The target was Mediator of RNA polymerase II transcription subunit 11, from Phlebobranchia.

Target sequence: MTTPVQVESVEIRVKKLEDIEKKIVSAIHSAGLTMQELSKDKPTDRNLDKHTSTFLQNLDEAETELATQINYLTQVATNHQHEGSCYSARKRAQLFHEAIAQISTQVNEMVSTCSTKPNT

Starting minibinder: MKKEEIEELLEVAEKLIEKSDDEMKEILEELKDLLEKIIKSGSATLKEYIGIAKILNVFIKGYFEESND

A model of the two together, with the target as the first chain:
Amino acid sequence: MTTPVQVESVEIRVKKLEDIEKKIVSAIHSAGLTMQELSKDKPTDRNLDKHTSTFLQNLDEAETELATQINYLTQVATNHQHEGSCYSARKRAQLFHEAIAQISTQVNEMVSTCSTKPNT
Amino acid sequence: MKKEEIEELLEVAEKLIEKSDDEMKEILEELKDLLEKIIKSGSATLKEYIGIAKILNVFIKGYFEESND
């Protein structure tokens, strides 16, 4: 048996988006601390490294969680089409997918600027 | 995110604009505009938080240059 179709309630999806929002807010806070350090007369490399690392980590975690939500939505829509999915369930998934797609466009732009293709 | 924290971020952005070259200044001015909209509306949506994070990512990456981990 392949991966079972997960029954997600609206409450579970909302909580996952709230968790993503909290991580993005944490990233914004760390970036603010970076900017505060930059505004000082004598910014220290230690503080800059600390705050930028925290920013990048929080942003990466939010991006990963959002990508997970997009992947689940895509799998649910595909399974419903393949198995002759219920029309109302497909409509709900489509509306959620459209909201995620709008958000993911902005996140994908952030990901493309964070490419880590090393020269080795 | 509290209104006070958004206002502090706006104030810091304004200070950095005074110290920044034209390229960084444009990025910071976009951040300032978005923060002012959020302050006026009284709250921020997830989309607006993503917008802030995107601008901050561009600023921080541009300032420190992308480096190998």

All structures and outcomes here were computed, and none was confirmed by experiment.

## Step 1

In our computational screen, a binder with phenylalanine in place of both Leu16 and Leu56, and alanine in place of Asn57, was predicted to bind much more weakly. Phe16 kept the leucine's contacts. Phe56 stayed against target Ile28 and Ala31 but traded Phe55 for Met35, while Ala57 left target Phe55 and Leu59 for Ile103. The binder shifted, perhaps to accommodate the bulkier rings, and the starting sequence remained the working design.

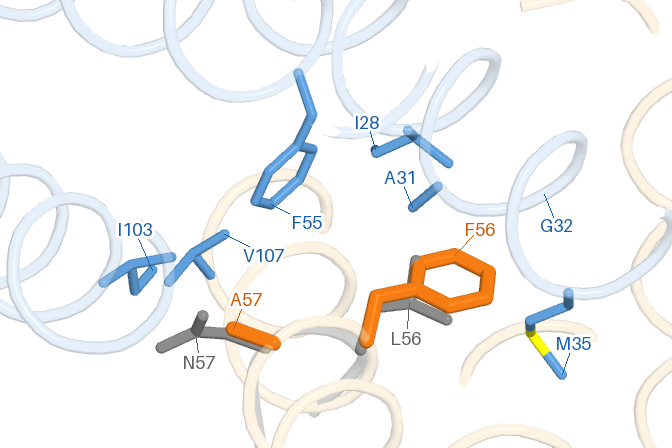
Phenylalanine in place of Leu56 and alanine in place of Asn57 near target Ile28, Met35 and Ile103, with the old binder laid onto the new pose (old side chains gray, new orange, target residues blue). Dashes in these pictures mark polar contacts in a single prediction; some don't hold up in repeat predictions, and the text doesn't count them.

## Step 2

For glutamine in place of Leu31, valine in place of Ile50 and histidine in place of Lys61, the call was that predicted binding fell sharply. No reliable complex emerged, so nothing was kept. Binder Leu31, in helix 2, had rested on target Met35, and Ile50, in helix 3, on target Ile24 and Gln106. Making one polar and shortening the other may have undermined that packing.

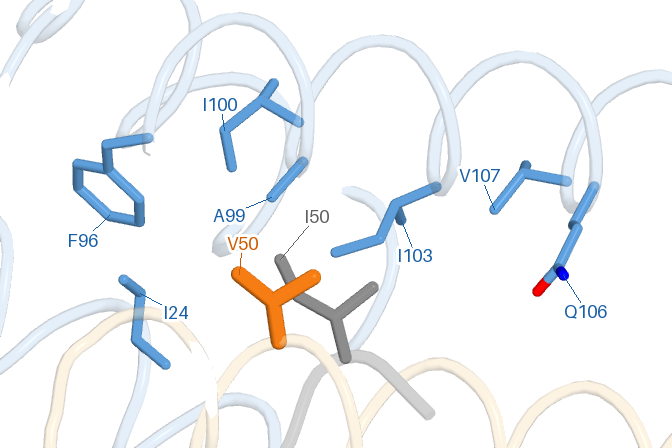
Valine in place of Ile50, with target Ile24, Phe96, Ile103 and Gln106.

## Step 3

Carrying phenylalanine in place of Leu16, arginine in place of Ile52 and methionine in place of Ile60, the modelled complex appeared far less stable than the working design's. The binder could not be placed with confidence and was set aside. Its Ile52 had lain against target Ile28, a hydrophobic neighbour that would poorly suit a charged arginine, though the other mutations may have contributed.

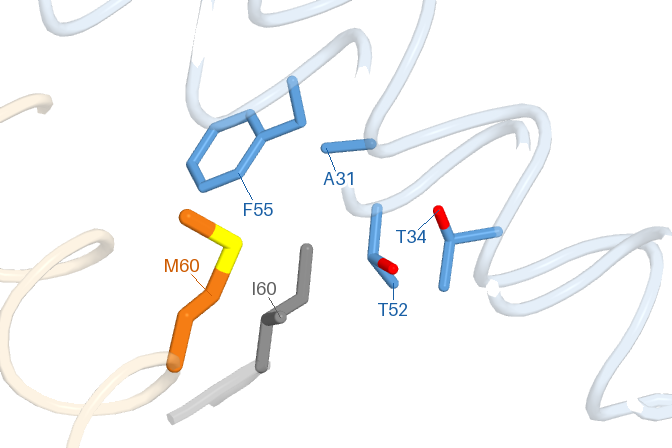
Methionine in place of Ile60, laid onto the earlier pose beside target Ala31, Thr34 and Phe55.

## Step 4

Methionine in place of Leu9, alanine in place of Leu16 and arginine in place of Lys47 were together predicted to weaken binding greatly. The pose was uncertain, and the working design stood. Both leucines had met target Met35 from helix 1, with Leu16 also covering Leu38 and Ser39. Alanine was probably too short to span that surface.

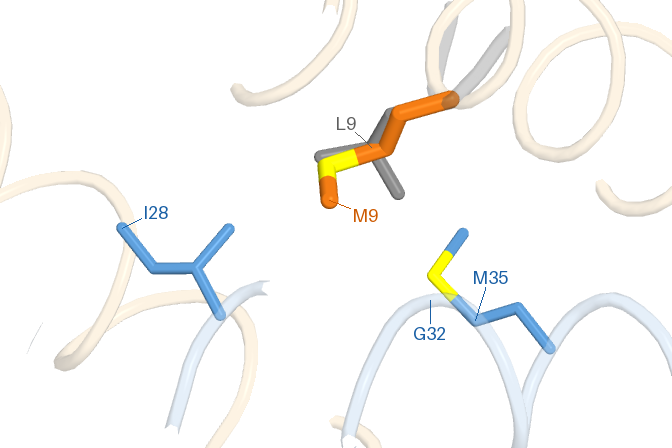
Methionine in place of Leu9, laid onto the earlier pose beside target Ile28, Gly32 and Met35.

## Step 5

The call for threonine in place of Val12, methionine in place of Leu46 and glutamine in place of Leu56 was that predicted binding went up. Thr12 kept the valine's contacts with target Met35 and Gln36. Where Leu46 had met only target Glu21, the longer Met46 also reached Ile20, Ile24 and Phe96. Gln56 still packed on target Ile28 and Ala31, exchanged Phe55 for Met35, and hydrogen-bonded to the backbone of Ile28.

The pose shifted, bringing binder Ile50 onto target Phe96. Wider hydrophobic coverage and a polar group with a partner could both have helped. All three mutations entered the working design.

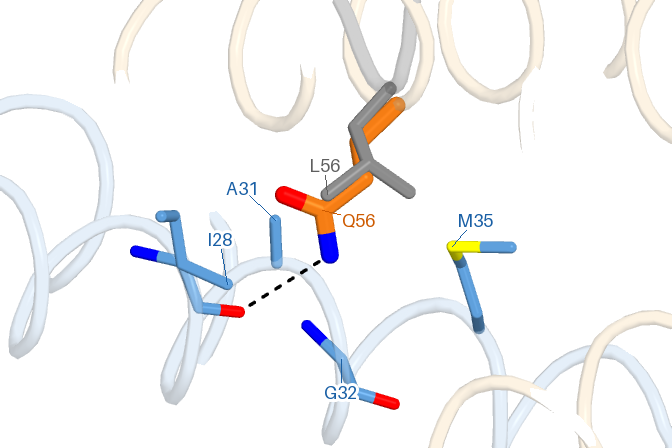
Glutamine in place of Leu56 near target Ile28, Ala31 and Met35, with the old binder laid onto the new pose.

## Step 6

With isoleucine in place of Glu5 and glutamine in place of Lys54, the modelled complex appeared more stable than before. Glu5 had made no lasting contact, whereas Ile5 settled against target His29. Gln54 packed on target Ile103 as the lysine had, but without bringing a charge near that nonpolar side chain. Binder Lys2 also reached target Val25 as Met1 let go. Either mutation might have explained the gain, and both were carried forward.

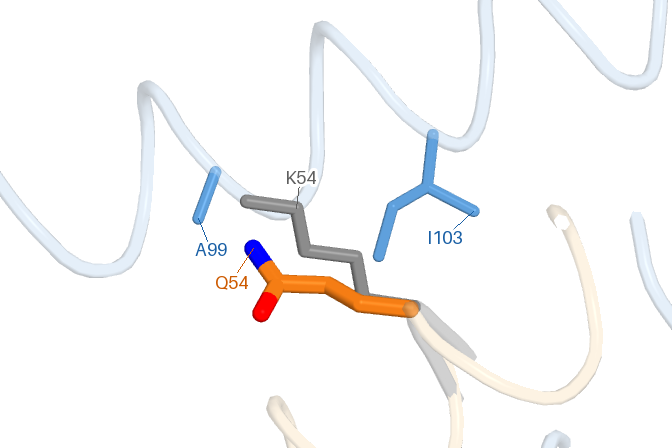
Glutamine in place of Lys54, with target Ala99 and Ile103.

## Step 7

Our screen predicted that valine in place of Asn57, tryptophan in place of Phe59 and methionine in place of Ile60 would strengthen binding. Asn57 had touched target Ile103 and hydrogen-bonded to Gln106; Val57 instead packed against Phe55, Gln106 and Val107. The larger Trp59 added target Leu38 to the existing Met35 contact. Met60 retained target Ala31, Thr34 and Met110 while swapping Met35 for Phe55.

Helix 3 seemed to fit this largely hydrophobic surface more fully, and binder Thr12 gained a hydrogen bond to target Gln36. The variant became the working design.

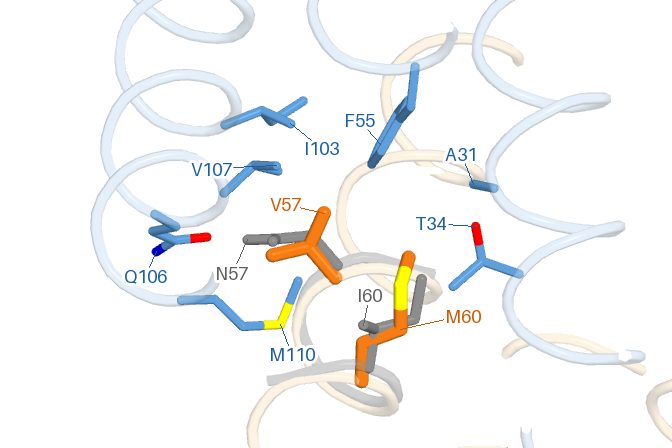
Methionine in place of Ile60 and valine in place of Asn57, with target Ala31, Phe55, Val107 and Met110.

## Step 8

With phenylalanine in place of both Lys2 and Asn68, and glutamate in place of Lys19, predicted binding was down steeply. No dependable pose was found, and the mutations were dropped. Binder Lys2 had formed a salt bridge with target Glu21, and Lys19 a hydrogen bond to the backbone of target Ser39. Neither replacement could donate a side-chain hydrogen bond, which may have loosened helix 1 at both ends.

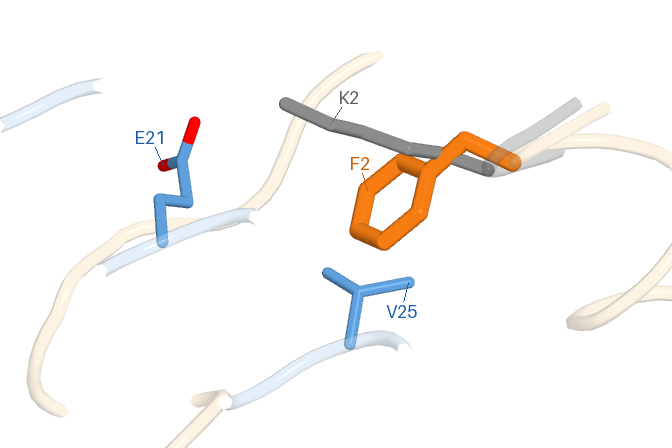
Phenylalanine in place of Lys2, laid onto the earlier pose beside target Glu21 and Val25.

## Step 9

Carrying phenylalanine in place of Leu16, histidine in place of Leu31 and lysine in place of Tyr49, the binder formed a modelled complex that looked far less stable. Its position was unresolved, and it was discarded. The binder's Tyr49 ring had covered target Glu21, Val25 and Ile28, a broad contact that lysine would struggle to reproduce. Phe16 had also appeared in earlier losses, though never alone.

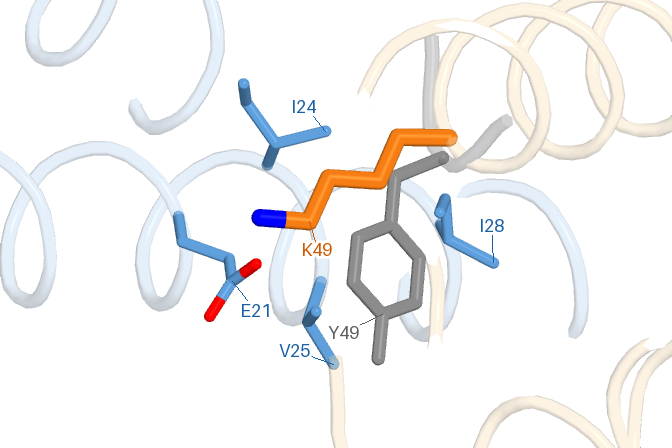
Lysine in place of Tyr49, laid onto the earlier pose beside target Glu21, Val25 and Ile28.

## Step 10

Valine in place of Lys2, leucine in place of Ile52 and glutamine in place of Val57 were predicted to leave binding about unchanged. Val2 gave up the salt bridge to target Glu21 but kept Val25, and Leu52 stayed on target Ile28. Gln57 exchanged target Phe55 for Ile103, while binder Lys61 gained a hydrogen bond to target Gln106. The salt bridge therefore seemed dispensable, or was compensated for. The working design stayed as it was.

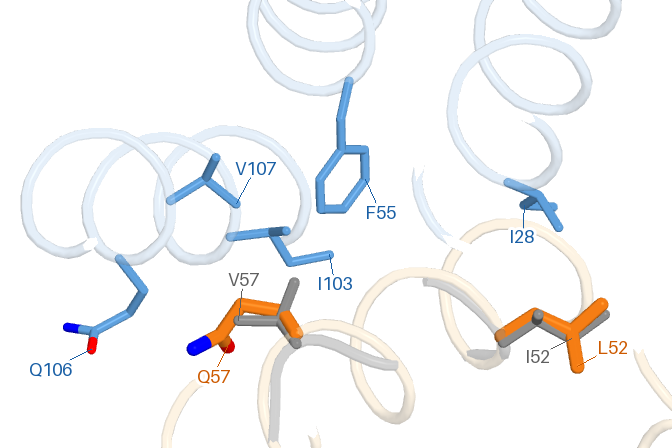
Glutamine in place of Val57 and leucine in place of Ile52, with target Ile28, Ile103, Gln106 and Val107.

## Step 11

The call on tyrosine in place of Lys19 and asparagine in place of Met60 was a large drop in predicted binding. The binder moved, and neither new residue held a stable contact. Gone were the hydrogen bond to the target's Ser39 backbone and the packing on its Ala31, Thr34, Phe55 and Met110. A short, polar asparagine probably could not fill the methionine's space. Neither mutation was kept.

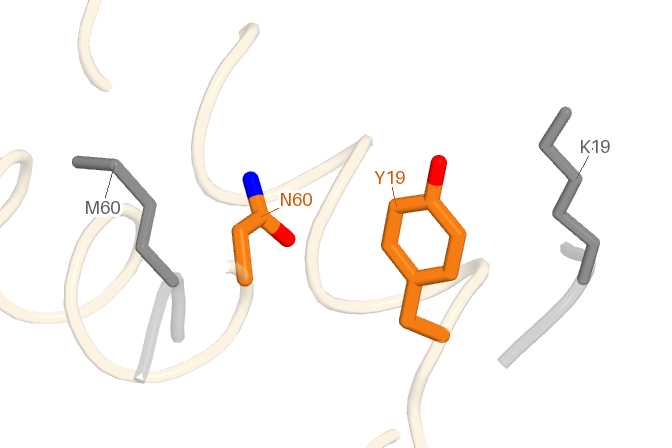
Asparagine in place of Met60 and tyrosine in place of Lys19, with the old binder laid onto the new pose and no target residue near enough to draw.

## Step 12

With isoleucine in place of Leu10, methionine in place of Gln56 and valine in place of Met60, the modelled complex appeared less stable than the working design's. Position 10 stayed off the interface. Met56 lost both the hydrogen bond and the packing with target Ile28. The shorter Val60 touched target Leu38 and Met110 but no longer Ala31, Thr34 or Phe55. Nonpolar character alone seemed insufficient without the right reach or bonding, and the variant was dropped.

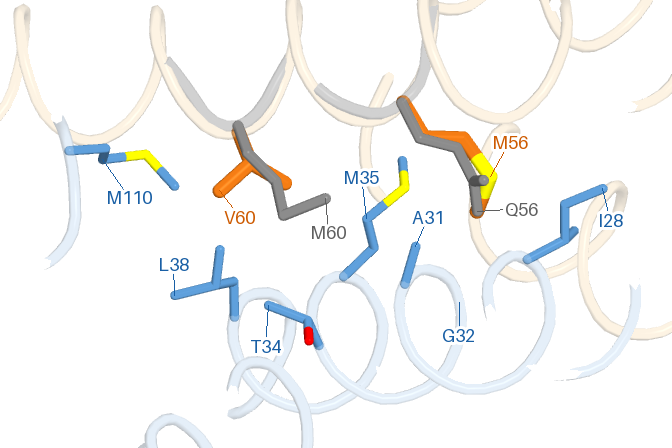
Valine in place of Met60 and methionine in place of Gln56, with target Ile28, Ala31, Leu38 and Met110.

## Step 13

In the screen, glutamine in place of Glu8 and arginine in place of Tyr49 were predicted to weaken binding severely. They gave no trustworthy pose and were not retained. Binder Glu8 had hydrogen-bonded to target Gln36, which glutamine could in principle still do. Suspicion fell more on position 49, where a positive side chain had again displaced the ring from target Val25 and Ile28, despite the nearby Glu21.

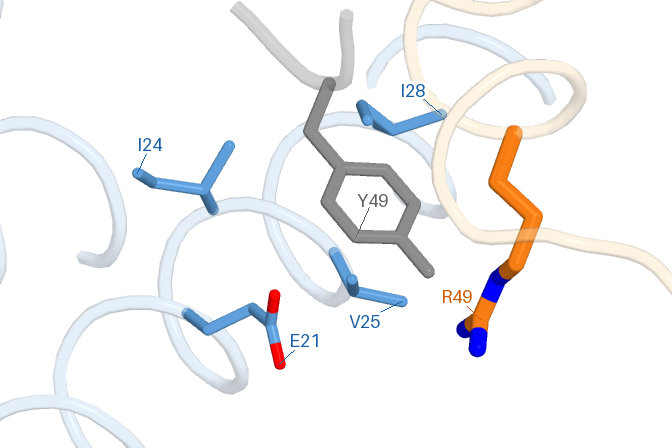
Arginine in place of Tyr49, laid onto the earlier pose beside target Glu21, Val25 and Ile28.

## Step 14

For phenylalanine in place of Lys2 and leucine in place of Gln54, predicted binding came out far lower. Phe2 kept target Val25 without the Glu21 salt bridge, and Leu54 remained on target Ile103. Binder Ile50 slipped off target Ile24, and Met60 off target Ala31. Since the bridge had been lost harmlessly in step 10, these modest changes did not explain so large a fall. The working design stood.

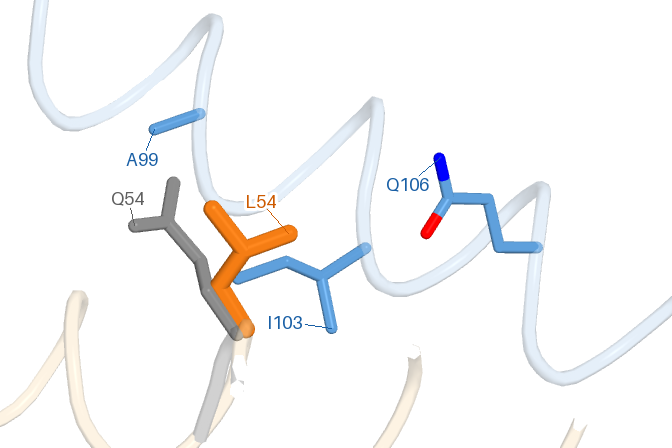
Leucine in place of Gln54, with target Ala99, Ile103 and Gln106.

## Step 15

Carrying methionine in place of Leu31 and asparagine in place of Met46, the complex appeared less stable in the model. Met31 packed on target Met35, which the leucine had by now only grazed. Asn46, however, held just target Phe96, giving up Ile20, Glu21 and Ile24. Losing the long nonpolar side chain there probably outweighed the added contact, and both mutations were left behind.

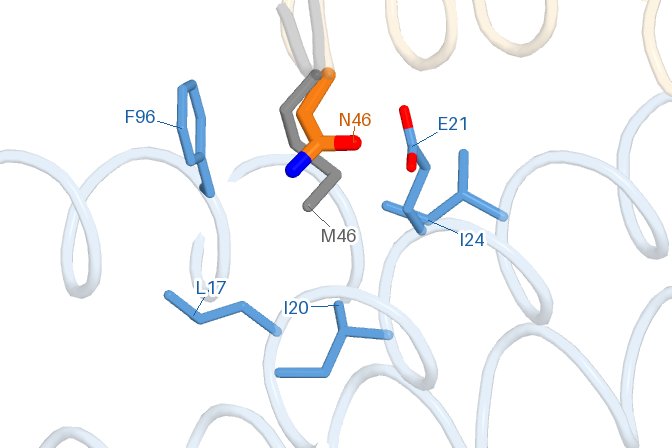
Asparagine in place of Met46, with target Ile20, Glu21, Ile24 and Phe96.

## Step 16

Methionine in place of Ile5, glutamine in place of Ala44 and leucine in place of Ile52 were predicted to weaken binding drastically. The binder had no well-defined placement, so none was adopted. Leu52 had been tolerated in step 10, which pointed tentatively to a disturbed contact between position 5 and target His29, or to crowding at loop position 44, near target Glu21.

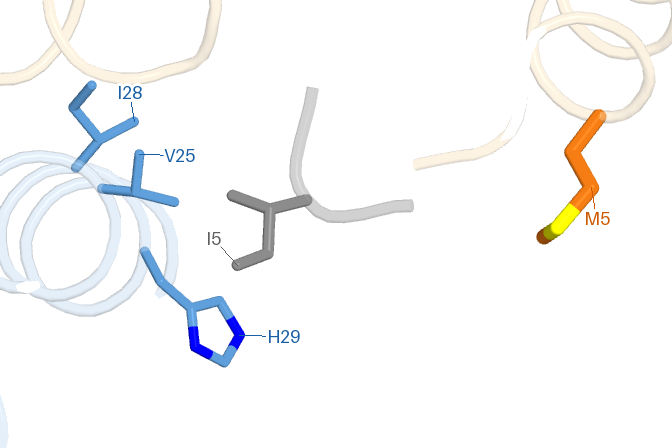
Methionine in place of Ile5, laid onto the earlier pose beside target Val25, Ile28 and His29.

## The resulting design

The best design combined the mutations of steps 5, 6 and 7. It was predicted to bind far better than the starting sequence, with a confidently modelled interface.

Final sequence: MKKEIIEELLETAEKLIEKSDDEMKEILEELKDLLEKIIKSGSATMKEYIGIAQIQVVWMKGYFEESND

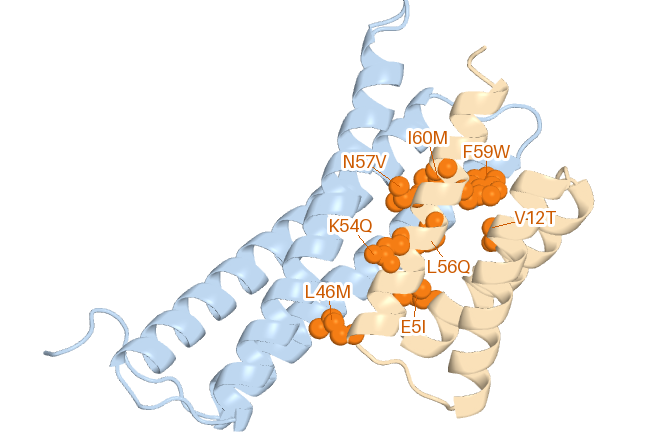
The whole final complex, with the target pale blue, the binder pale orange and side chains that differ from the start as orange spheres.

## What the predictions favored

Because mutations came in groups, each preference remained an inference. Binder helix 3 carried most of the interface. The predictions favored long, flexible, nonpolar side chains at 46, against target Ile20, Ile24 and Phe96, and at 60, against target Ala31, Phe55 and Met110. They favored aromatic rings at 49, over target Val25 and Ile28, and at 59, over target Met35 and Leu38. Glutamine suited 56, where it bonded to the target's Ile28 backbone, and 54, beside target Ile103. Isoleucine served at 50, isoleucine or leucine at 52, and valine or glutamine at 57.

On helix 1, the favored residues were Ile5 against target His29, Thr12 bonding to target Gln36, Leu16 on target Met35 and Lys19 reaching the target's Ser39 backbone. The changes to avoid, judging by the variants predicted to bind worse, were positive charges at 49 or 52, asparagine at 46 or 60, valine at 60, phenylalanine at 2 or 16, and replacing the hydrogen-bond donors at 19 or 56.